Researcher: The target is B-cell lymphoma/leukemia 10 from Neognathae: MEGPGSWSSSGGVGRPLTEDEMAEVKKDALERMRPYLCDKIIAERHFDYLRSKKILTREDTEEISARSSSRKKTGKLLDYLAENPKGLDTLIESIRRERTQNFLLQKITDVVLKVKNEKLEALKDCPDNENYAFQRNCFD

The starting nanobody is: QVQLVESGGGLVRTGGSLRLSCAASGSPTSILYAKWYRQAPGLQREWIATIDFFGETSYASSVEGRFTGSRENEETVYLYLNNLEPEDTAVYYCEVAAARGNGDYWGQGTQVTVSS

Predicted starting complex, target first:
């Protein structure tokens, strides 16, 4: 039994998520938030910052701006962010710089933590053990 | 309200190591990013490291390779100070951008003293 300082209370895997696992969390969180973000974000407000951090190119911003509505622009922005490992990170920074949408940051972090916890629970159902073949029996 | 508690400072010999911690408490909140600064007497406060919400780190050139930031969880970050030199003597501060609230929060600082 590990000592009292172990974090068994969350029921997690007991290790940090890998870069690939965290990328999956970010993609899932963005998809869950898509309706909410499409309602709350004006994509063009974030173009300058996202370009300065090389998350978007000029061509990307032109593709996004060509969408017919604000919601479709945000939807296209989220598609680009989902495929960039630093996409969501940089969006959070951009929103924080505005200082007027802290409720948005609370929502984003709450969703990410929920998705992360679900991922940790799924990994607990597929423990890393010496019986490598049984890992193929984990159901999602 | 967010409260920050910094700890882990102390007296150490040249070449030694310390682990500083910065923990946010109070109402449920997450650290969006934490920035570590240090201030030696008579000098301006110097940024030295940032740890973001996802655990990504960046460092000032003066400490890169010797200091390592990490995130324990949503409310706690660490700064590992390795290969310490007398010029690292300073008060070390943690500044936190919390997901809840409009401002940045600062701890009281923790003293690091490196003896020759």
């Amino acid at each position: 039994m590990e000592g009292p300082g172990s974090w068994s209370s969350s029921g997690g895997v007991g290790r940090p998520l890998t870069e690939d696992e965290m990328a999956e969390v970010k993609k899932d969180a963005l998809e869950r938030m898509r309706p909410y973000l499409c309602d709350k974000i004006i994509a063009e407000r974030h173009f300058d910052y996202l370009r300065s951090k090389k998350i978007l190119t000029r061509e990307d911003t032109e593709e996004i701006s060509a969408r017919s509505s604000s919601r479709k622009k945000t939807g296209k922005l989220l598609d680009y962010l989902a495929e960039n490992p630093k996409g969501l990170d940089t969006l959070i920074e951009s929103i924080r710089r505005e200082r007027t949408q802290n409720f948005l940051l609370q929502k984003i972090t709450d969703v990410v933590l929920k998705v992360k916890n679900e991922k940790l629970e799924a990994l607990k159902d597929c423990p890393d053990n010496e019986n490598y073949a049984f890992q193929r029996n984990c159901f999602d | 309200q967010v409260q920050l508690v910094e700890s882990g400072g102390g007296l150490v010999r040249t070449g030694g190591s310390l682990r500083l911690s910065c923990a946010a408490s109070g109402s449920p909140t997450s650290i969006l990013y934490a920035k570590w600064y240090r201030q030696a007497p008579g000098l301006q406060r110097e940024w030295i490291a940032t740890i973001d919400f996802f655990g990504e780190t960046s460092y000032a050139s003066s400490v890169e390779g010797r200091f390592t930031g990490s995130r324990e969880n949503e409310e706690t970050v660490y700064l590992y100070l390795n290969n310490l030199e007398p010029e690292d003597t300073a008060v070390y501060y943690c500044e936190v951008a919390a997901a809840r609230g409009n401002g940045d929060y600062w701890g009281q600082g923790t003293q690091v003293t490196v003896s020759s």

Modeller: All structures and binding outcomes here are computational estimates, and none has been measured.

Researcher: Numbering sequentially along each chain, the first candidate carries S30N, Y33R, F54L and D104L. What do they replace?

Modeller: Binder Ser30 grazes target Leu113, Tyr33 rests on target Arg96, and Asp104 pairs with target Arg96 and Arg99. Binder Phe54 nestles among target Met22, Lys26, Leu88, Asp89, Ile92 and Val112. The set is predicted to be strongly deleterious, with no reliable placement. Adding a positive charge near those arginines while removing a negative one may contribute.

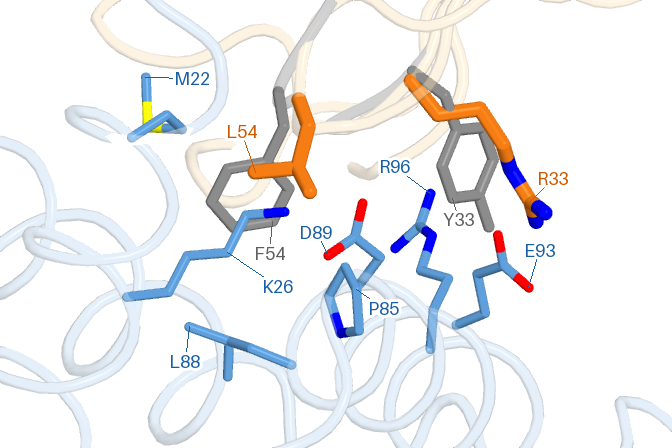
F54L and Y33R are overlaid on the starting pose near target Lys26, Asp89 and Arg96, with old side chains gray, new ones orange and target residues blue. In every panel, a dashed line is a polar contact in that particular model; the text follows the consensus of the predictions, so the two can differ.

Researcher: What about F53V, E56Y, G103D and D104W on the starting design?

Modeller: In CDR2, Phe53 covers target Thr109, Val112 and Leu113, and Glu56 pairs with target Lys86. In CDR3, the Gly103 backbone and Asp104 engage target Arg96. Binding is much less likely, by the model, and the pose is uncertain. Lost hydrophobic bulk and salt bridges could both matter.

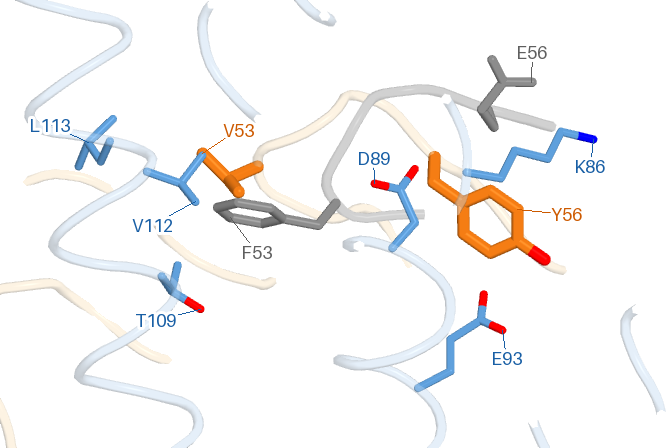
F53V and E56Y are shown with target Lys86, Thr109, Val112 and Leu113.

Researcher: And Y33E, D52G, E56L and S58R?

Modeller: Binder Tyr33 and Glu56 meet target Arg96 and Lys86, respectively. Binder Asp52 sits near the like-charged target Asp89, while Ser58 has no steady partner. This combination is predicted to be strongly beneficial and becomes the current lead.

The pose shifts, giving up some CDR3 contacts. Binder Glu33 forms a salt bridge with target Arg96, and Arg58 forms one with target Glu93, despite nearby target Lys53. Binder Leu56 lies against target Lys86 and Asp89, and Gly52 makes no lasting contact. Better charge matching is a plausible reason, though no mutation is isolated.

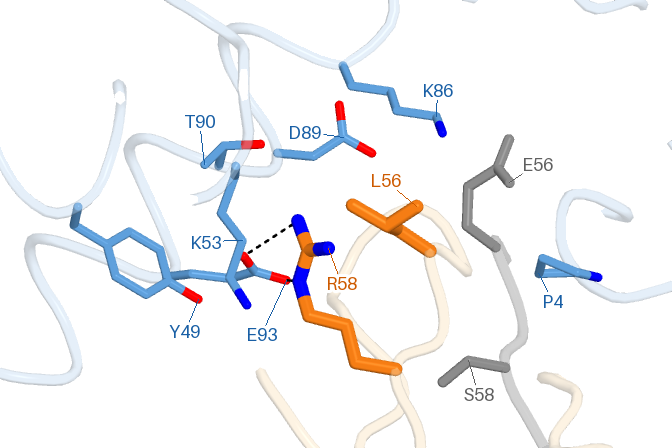
E56L and S58R appear with target Lys53, Lys86, Asp89 and Glu93.

Researcher: What happens with T57V and A97F?

Modeller: Thr57 in CDR2 has no regular contact, and Ala97 in CDR3 just reaches target Arg96. The model makes this candidate more likely to bind, so both mutations are kept. Binder Phe97 packs against target Arg96 and Leu105, and Leu32 gains target Ile92 and Thr109. The ring probably fills space that alanine leaves open, although Val57, still without a partner, could help indirectly.

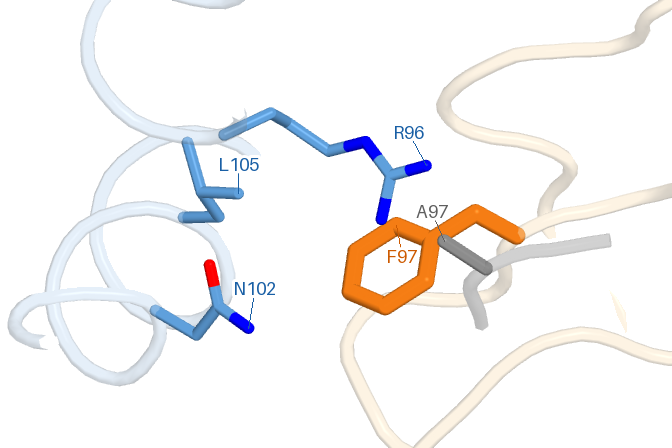
A97F is shown beside target Arg96, Asn102 and Leu105.

Researcher: How do S30G, L32F and Y59Q fare?

Modeller: In CDR1, Ser30 brushes target Leu113, and Leu32 contacts target Ile92, Leu105 and Thr109. Tyr59 in CDR2 has no steady partner. The mutations are predicted to be deleterious and are dropped. Binder Phe32 reaches the same residues as leucine, while Phe53 and Phe54 lose backbone hydrogen bonds to target Asp89. The larger ring may nudge CDR2, but Gly30 and Gln59, both out of contact, could also alter the loops.

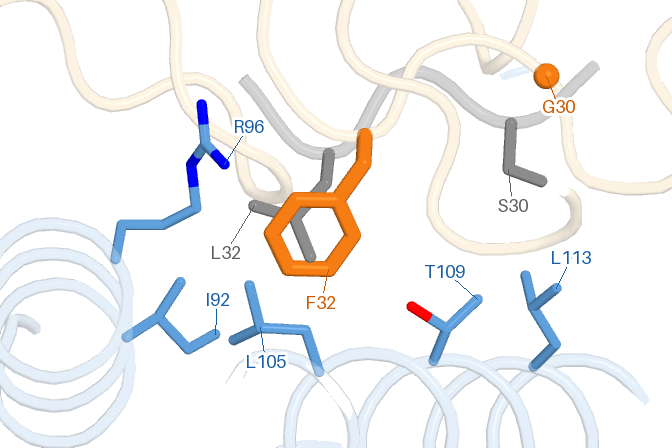
L32F and S30G appear with target Ile92, Leu105, Thr109 and Leu113.

Researcher: What about F54L, L56G and R58E, all in CDR2?

Modeller: Binder Phe54 occupies the patch around target Leu88, Leu56 covers target Lys86 and Asp89, and Arg58 bonds with target Thr90 and Glu93. The predicted effect is strongly deleterious. In a shifted pose, Leu54 covers less surface, Gly56 hardly touches, and backbone bonds to target Asp89 disappear. Binder Glu58 pairs with target Lys53 but faces the negative target Glu93, so repulsion may compound the lost packing.

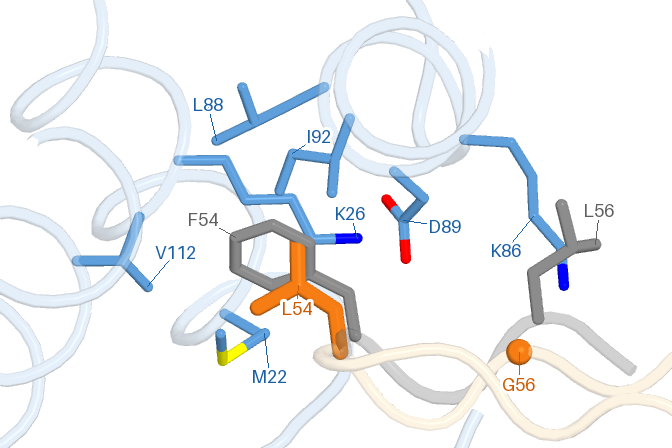
F54L and L56G are shown with target Lys26, Lys86, Leu88 and Asp89.

Researcher: And F53S, L56E and R58K?

Modeller: Binder Phe53 lies across target Ile92, Thr109, Val112 and Leu113, with Leu56 at target Asp89 and Arg58 at target Glu93. This candidate is far less likely to bind, by the model, and has no dependable pose. Lysine preserves the charge, but serine probably leaves the hydrophobic patch uncovered, and glutamate may repel target Asp89.

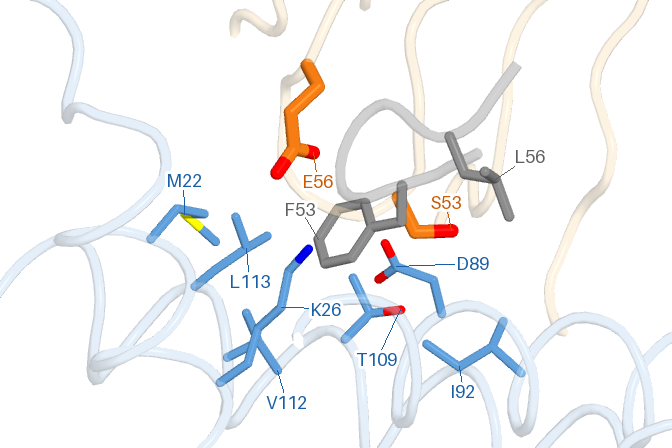
F53S and L56E appear with target Asp89, Ile92, Val112 and Leu113.

Researcher: What do R58Y, A99Y and D104E do?

Modeller: Binder Arg58 and Asp104 pair with target Glu93 and Arg96, respectively, and Ala99 in CDR3 touches target Leu105. The set is predicted to be deleterious, so the current lead stands. Binder Tyr99 gains broad packing and a hydrogen bond to target Asp110, and Glu104 keeps the salt bridge. However, Tyr58 trades its salt bridge for a hydrogen bond, the pose moves, and backbone bonds to target Asp89 are lost. Those losses seem to outweigh the gains.

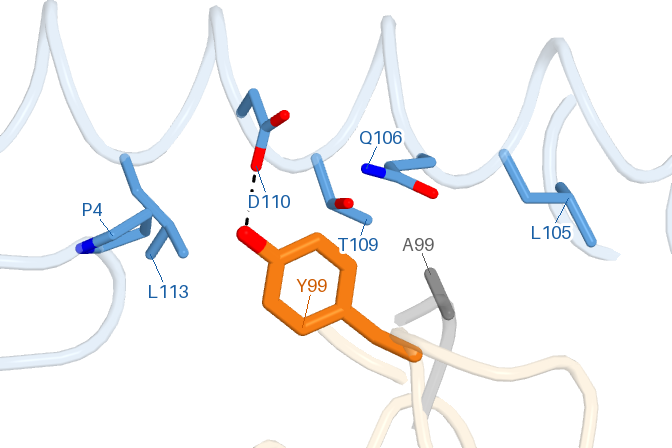
A99Y is shown with target Gln106, Thr109, Asp110 and Leu113.

Researcher: How about F53K, R58M and F97L?

Modeller: Binder Phe53 covers the patch around target Val112, Arg58 pairs with target Glu93, and Phe97 rests on target Arg96 and Leu105. Predicted binding becomes much less likely, with no trustworthy placement. Putting a charge on a hydrophobic patch while removing a salt bridge is probably costly.

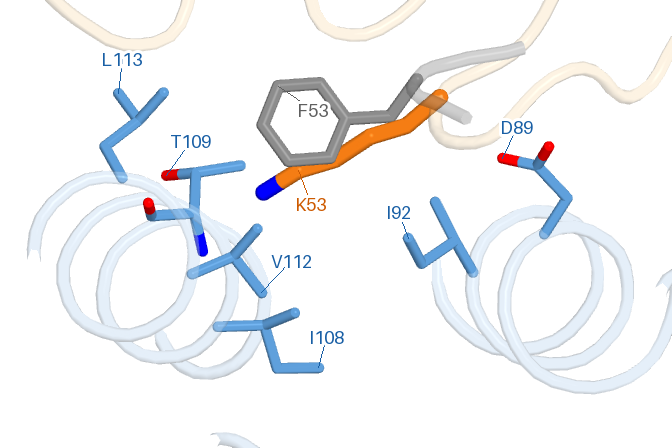
F53K is overlaid on the current lead's pose near target Ile92, Thr109, Val112 and Leu113.

Researcher: And S30V, F54L and A99V?

Modeller: Binder Ser30 skims target Leu113, Phe54 fills the site around target Leu88, and Ala99 meets target Leu105. Together these are predicted to be beneficial, and the candidate becomes the current lead.

Binder Val30 now packs against target Leu113, and Val99 against target Gln106. Binder Leu54 retains target Lys26, Leu88, Asp89 and Ile92 but loses Met22 and Val112. The valines may compensate for that. Leucine is evidently tolerated here, despite appearing in earlier rejected combinations.

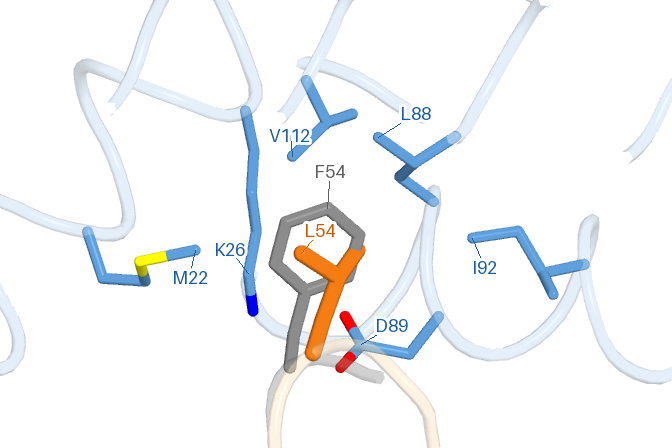
F54L appears among target Met22, Lys26, Leu88, Asp89 and Ile92.

Researcher: What follows from G55E, A98D and G103R?

Modeller: Gly55 in CDR2 only brushes target Asp89, while Ala98 and Gly103 in CDR3 lack steady partners. By the model, binding is more likely, and all three mutations carry forward. Binder Glu55 lies against target Met22, forms a salt bridge with target Lys26 and bonds through its backbone to target Asp89, which may offset sitting near that acid. Binder Asp98 and Arg103 make no lasting contact but might shape CDR3, where Val99 gains a backbone bond to target Gln106.

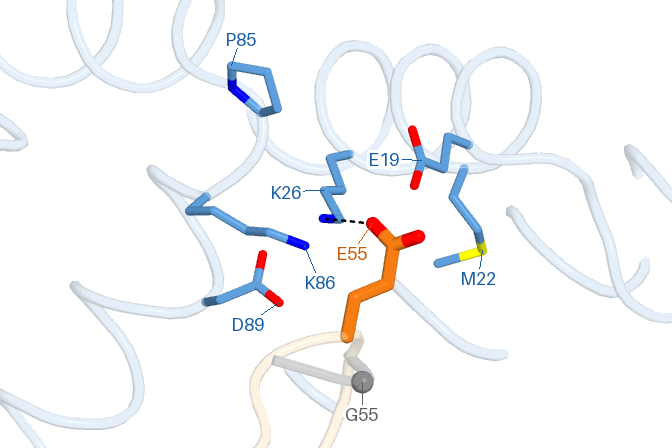
G55E is shown with target Met22, Lys26 and Asp89.

Researcher: What about L56Q and D104I?

Modeller: Binder Leu56 contacts target Lys86 and Asp89, and Asp104 bridges target Arg96 and Arg99. The pair is predicted to be roughly neutral, leaving the current lead in place. Binder Gln56 keeps the packing and backbone bond at target Asp89, while Ile104 loses the salt bridges. The contacts do not explain why that costs so little.

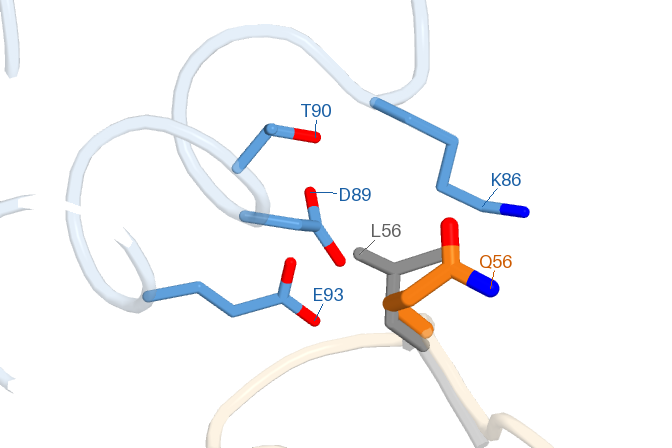
L56Q appears beside target Lys86 and Asp89.

Researcher: And L32R, L54Y, L56Y and R100L?

Modeller: Binder Leu32 touches target Ile92, Arg96 and Leu105, Leu54 and Leu56 both meet target Asp89, and Arg100 in CDR3 pairs with target Asp110. The prediction is strongly deleterious, without a credible pose. Binder Arg32 may repel target Arg96, and the tyrosines may crowd CDR2.

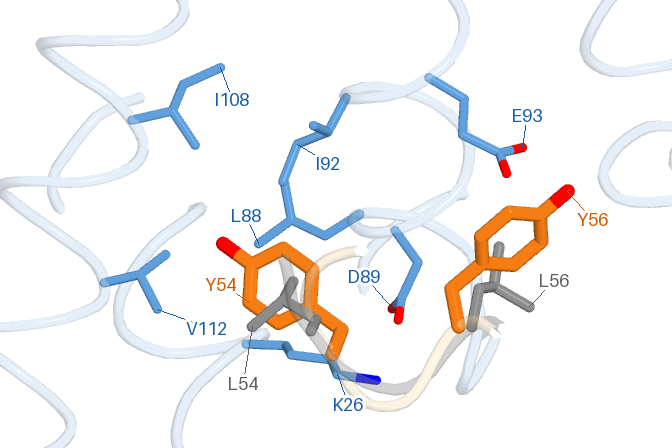
L54Y and L56Y are overlaid on the current lead's pose near target Leu88, Asp89 and Ile92.

Researcher: How do L32G, F53Y, L54Y and R58K compare?

Modeller: Binder Leu32 and Leu54 share target Ile92, Phe53 covers target Val112 and Leu113, and Arg58 pairs with target Glu93. The model finds binding far less likely and cannot place the nanobody reliably. Glycine removes packing, and the tyrosine hydroxyls may suit these nonpolar surfaces poorly.

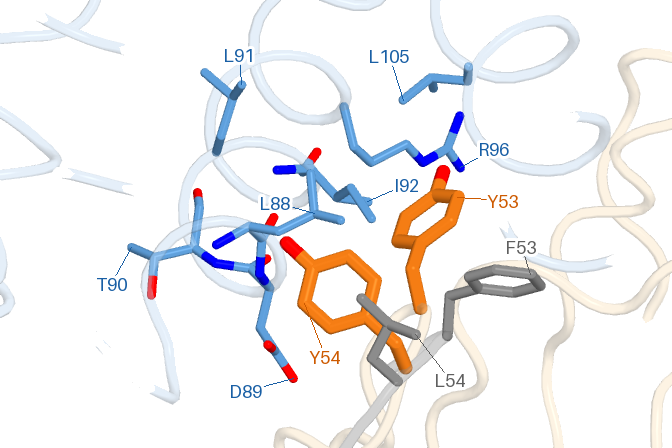
L54Y and F53Y are overlaid on the current lead's pose near target Leu88, Ile92 and Leu105.

Researcher: What about L56F, R100F and N102L?

Modeller: Binder Leu56 has a backbone bond to target Asp89, Arg100 pairs with target Asp110, and binder Asn102 hydrogen-bonds to the target's own Asn102. These mutations are predicted to be strongly deleterious. The pose shifts and those bonds vanish. Binder Phe56 reaches target Glu93, and Phe100 and Leu102 reach target Gln106, apparently too little to replace the lost polar pairings.

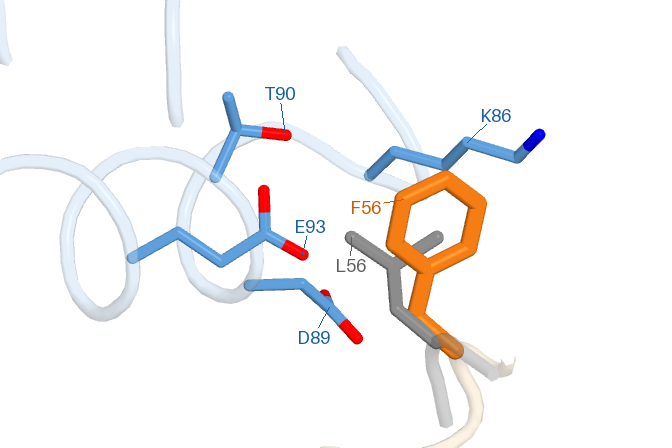
L56F is shown with target Lys86, Asp89 and Glu93.

Researcher: And V30L, E55W and R58G?

Modeller: In the current lead, Val30 lightly touches target Leu113, while Glu55 and Arg58 pair with target Lys26 and Glu93. This candidate is much less likely to bind, by the model. In an altered pose, binder Leu30 meets target Thr109 and Leu113, Trp55 meets target Met22 and Lys116, and Gly58 loses contact. The missing salt bridges probably matter more than the added bulk.

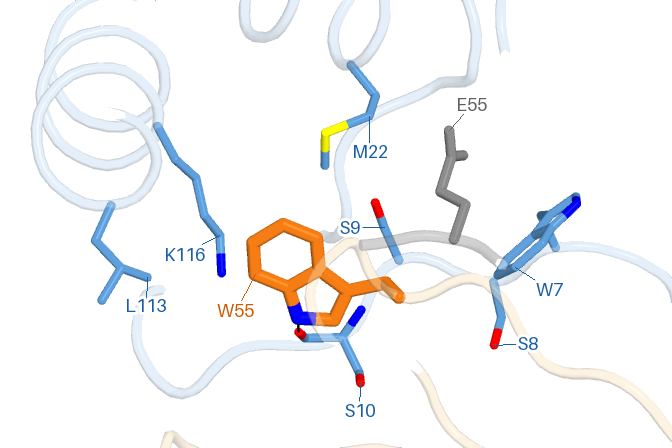
E55W appears with target Met22, Leu113 and Lys116.

Researcher: Which design is best overall?

Modeller: The current lead, carrying S30V, Y33E, D52G, F54L, G55E, E56L, T57V, S58R, A97F, A98D, A99V and G103R, is predicted to be far more likely to bind than the start, with a confidently modelled interface. Its sequence is: QVQLVESGGGLVRTGGSLRLSCAASGSPTVILEAKWYRQAPGLQREWIATIGFLELVRYASSVEGRFTGSRENEETVYLYLNNLEPEDTAVYYCEVFDVRGNRDYWGQGTQVTVSS

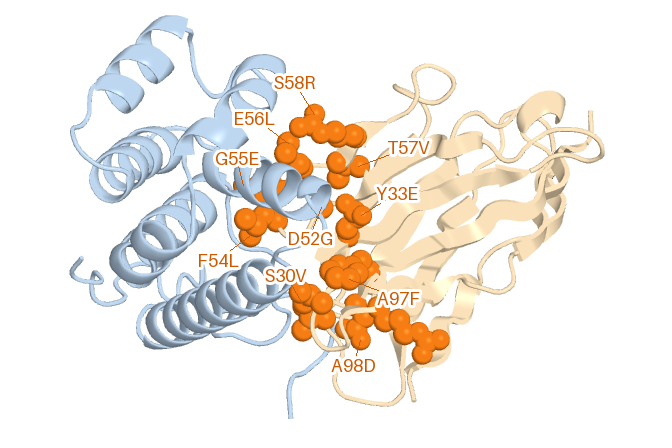
The whole final complex shows the target in pale blue, the binder in pale orange and side chains that differ from the start as orange spheres.

Researcher: What does this target want from a binder?

Modeller: The predictions favor a hydrophobic center, with binder Leu32, Phe53 and Leu54 covering target Leu88, Ile92, Leu105, Val112 and Leu113, supported by binder Phe97 and Val99. Around it they favor complementary charges: binder Glu33, Glu55, Arg58 and Arg100 opposite target Arg96, Lys26, Glu93 and Asp110, respectively. They also favor CDR2 backbone bonds to target Asp89, with leucine or glutamine at binder position 56, while the acid at binder position 104 looks replaceable.

Combinations that shrink or add polarity to Phe53, replace Leu32 or Arg58, or put an aromatic ring at position 56 of the binder fare poorly in the model. Because the mutations come in groups, each single-position preference remains an inference.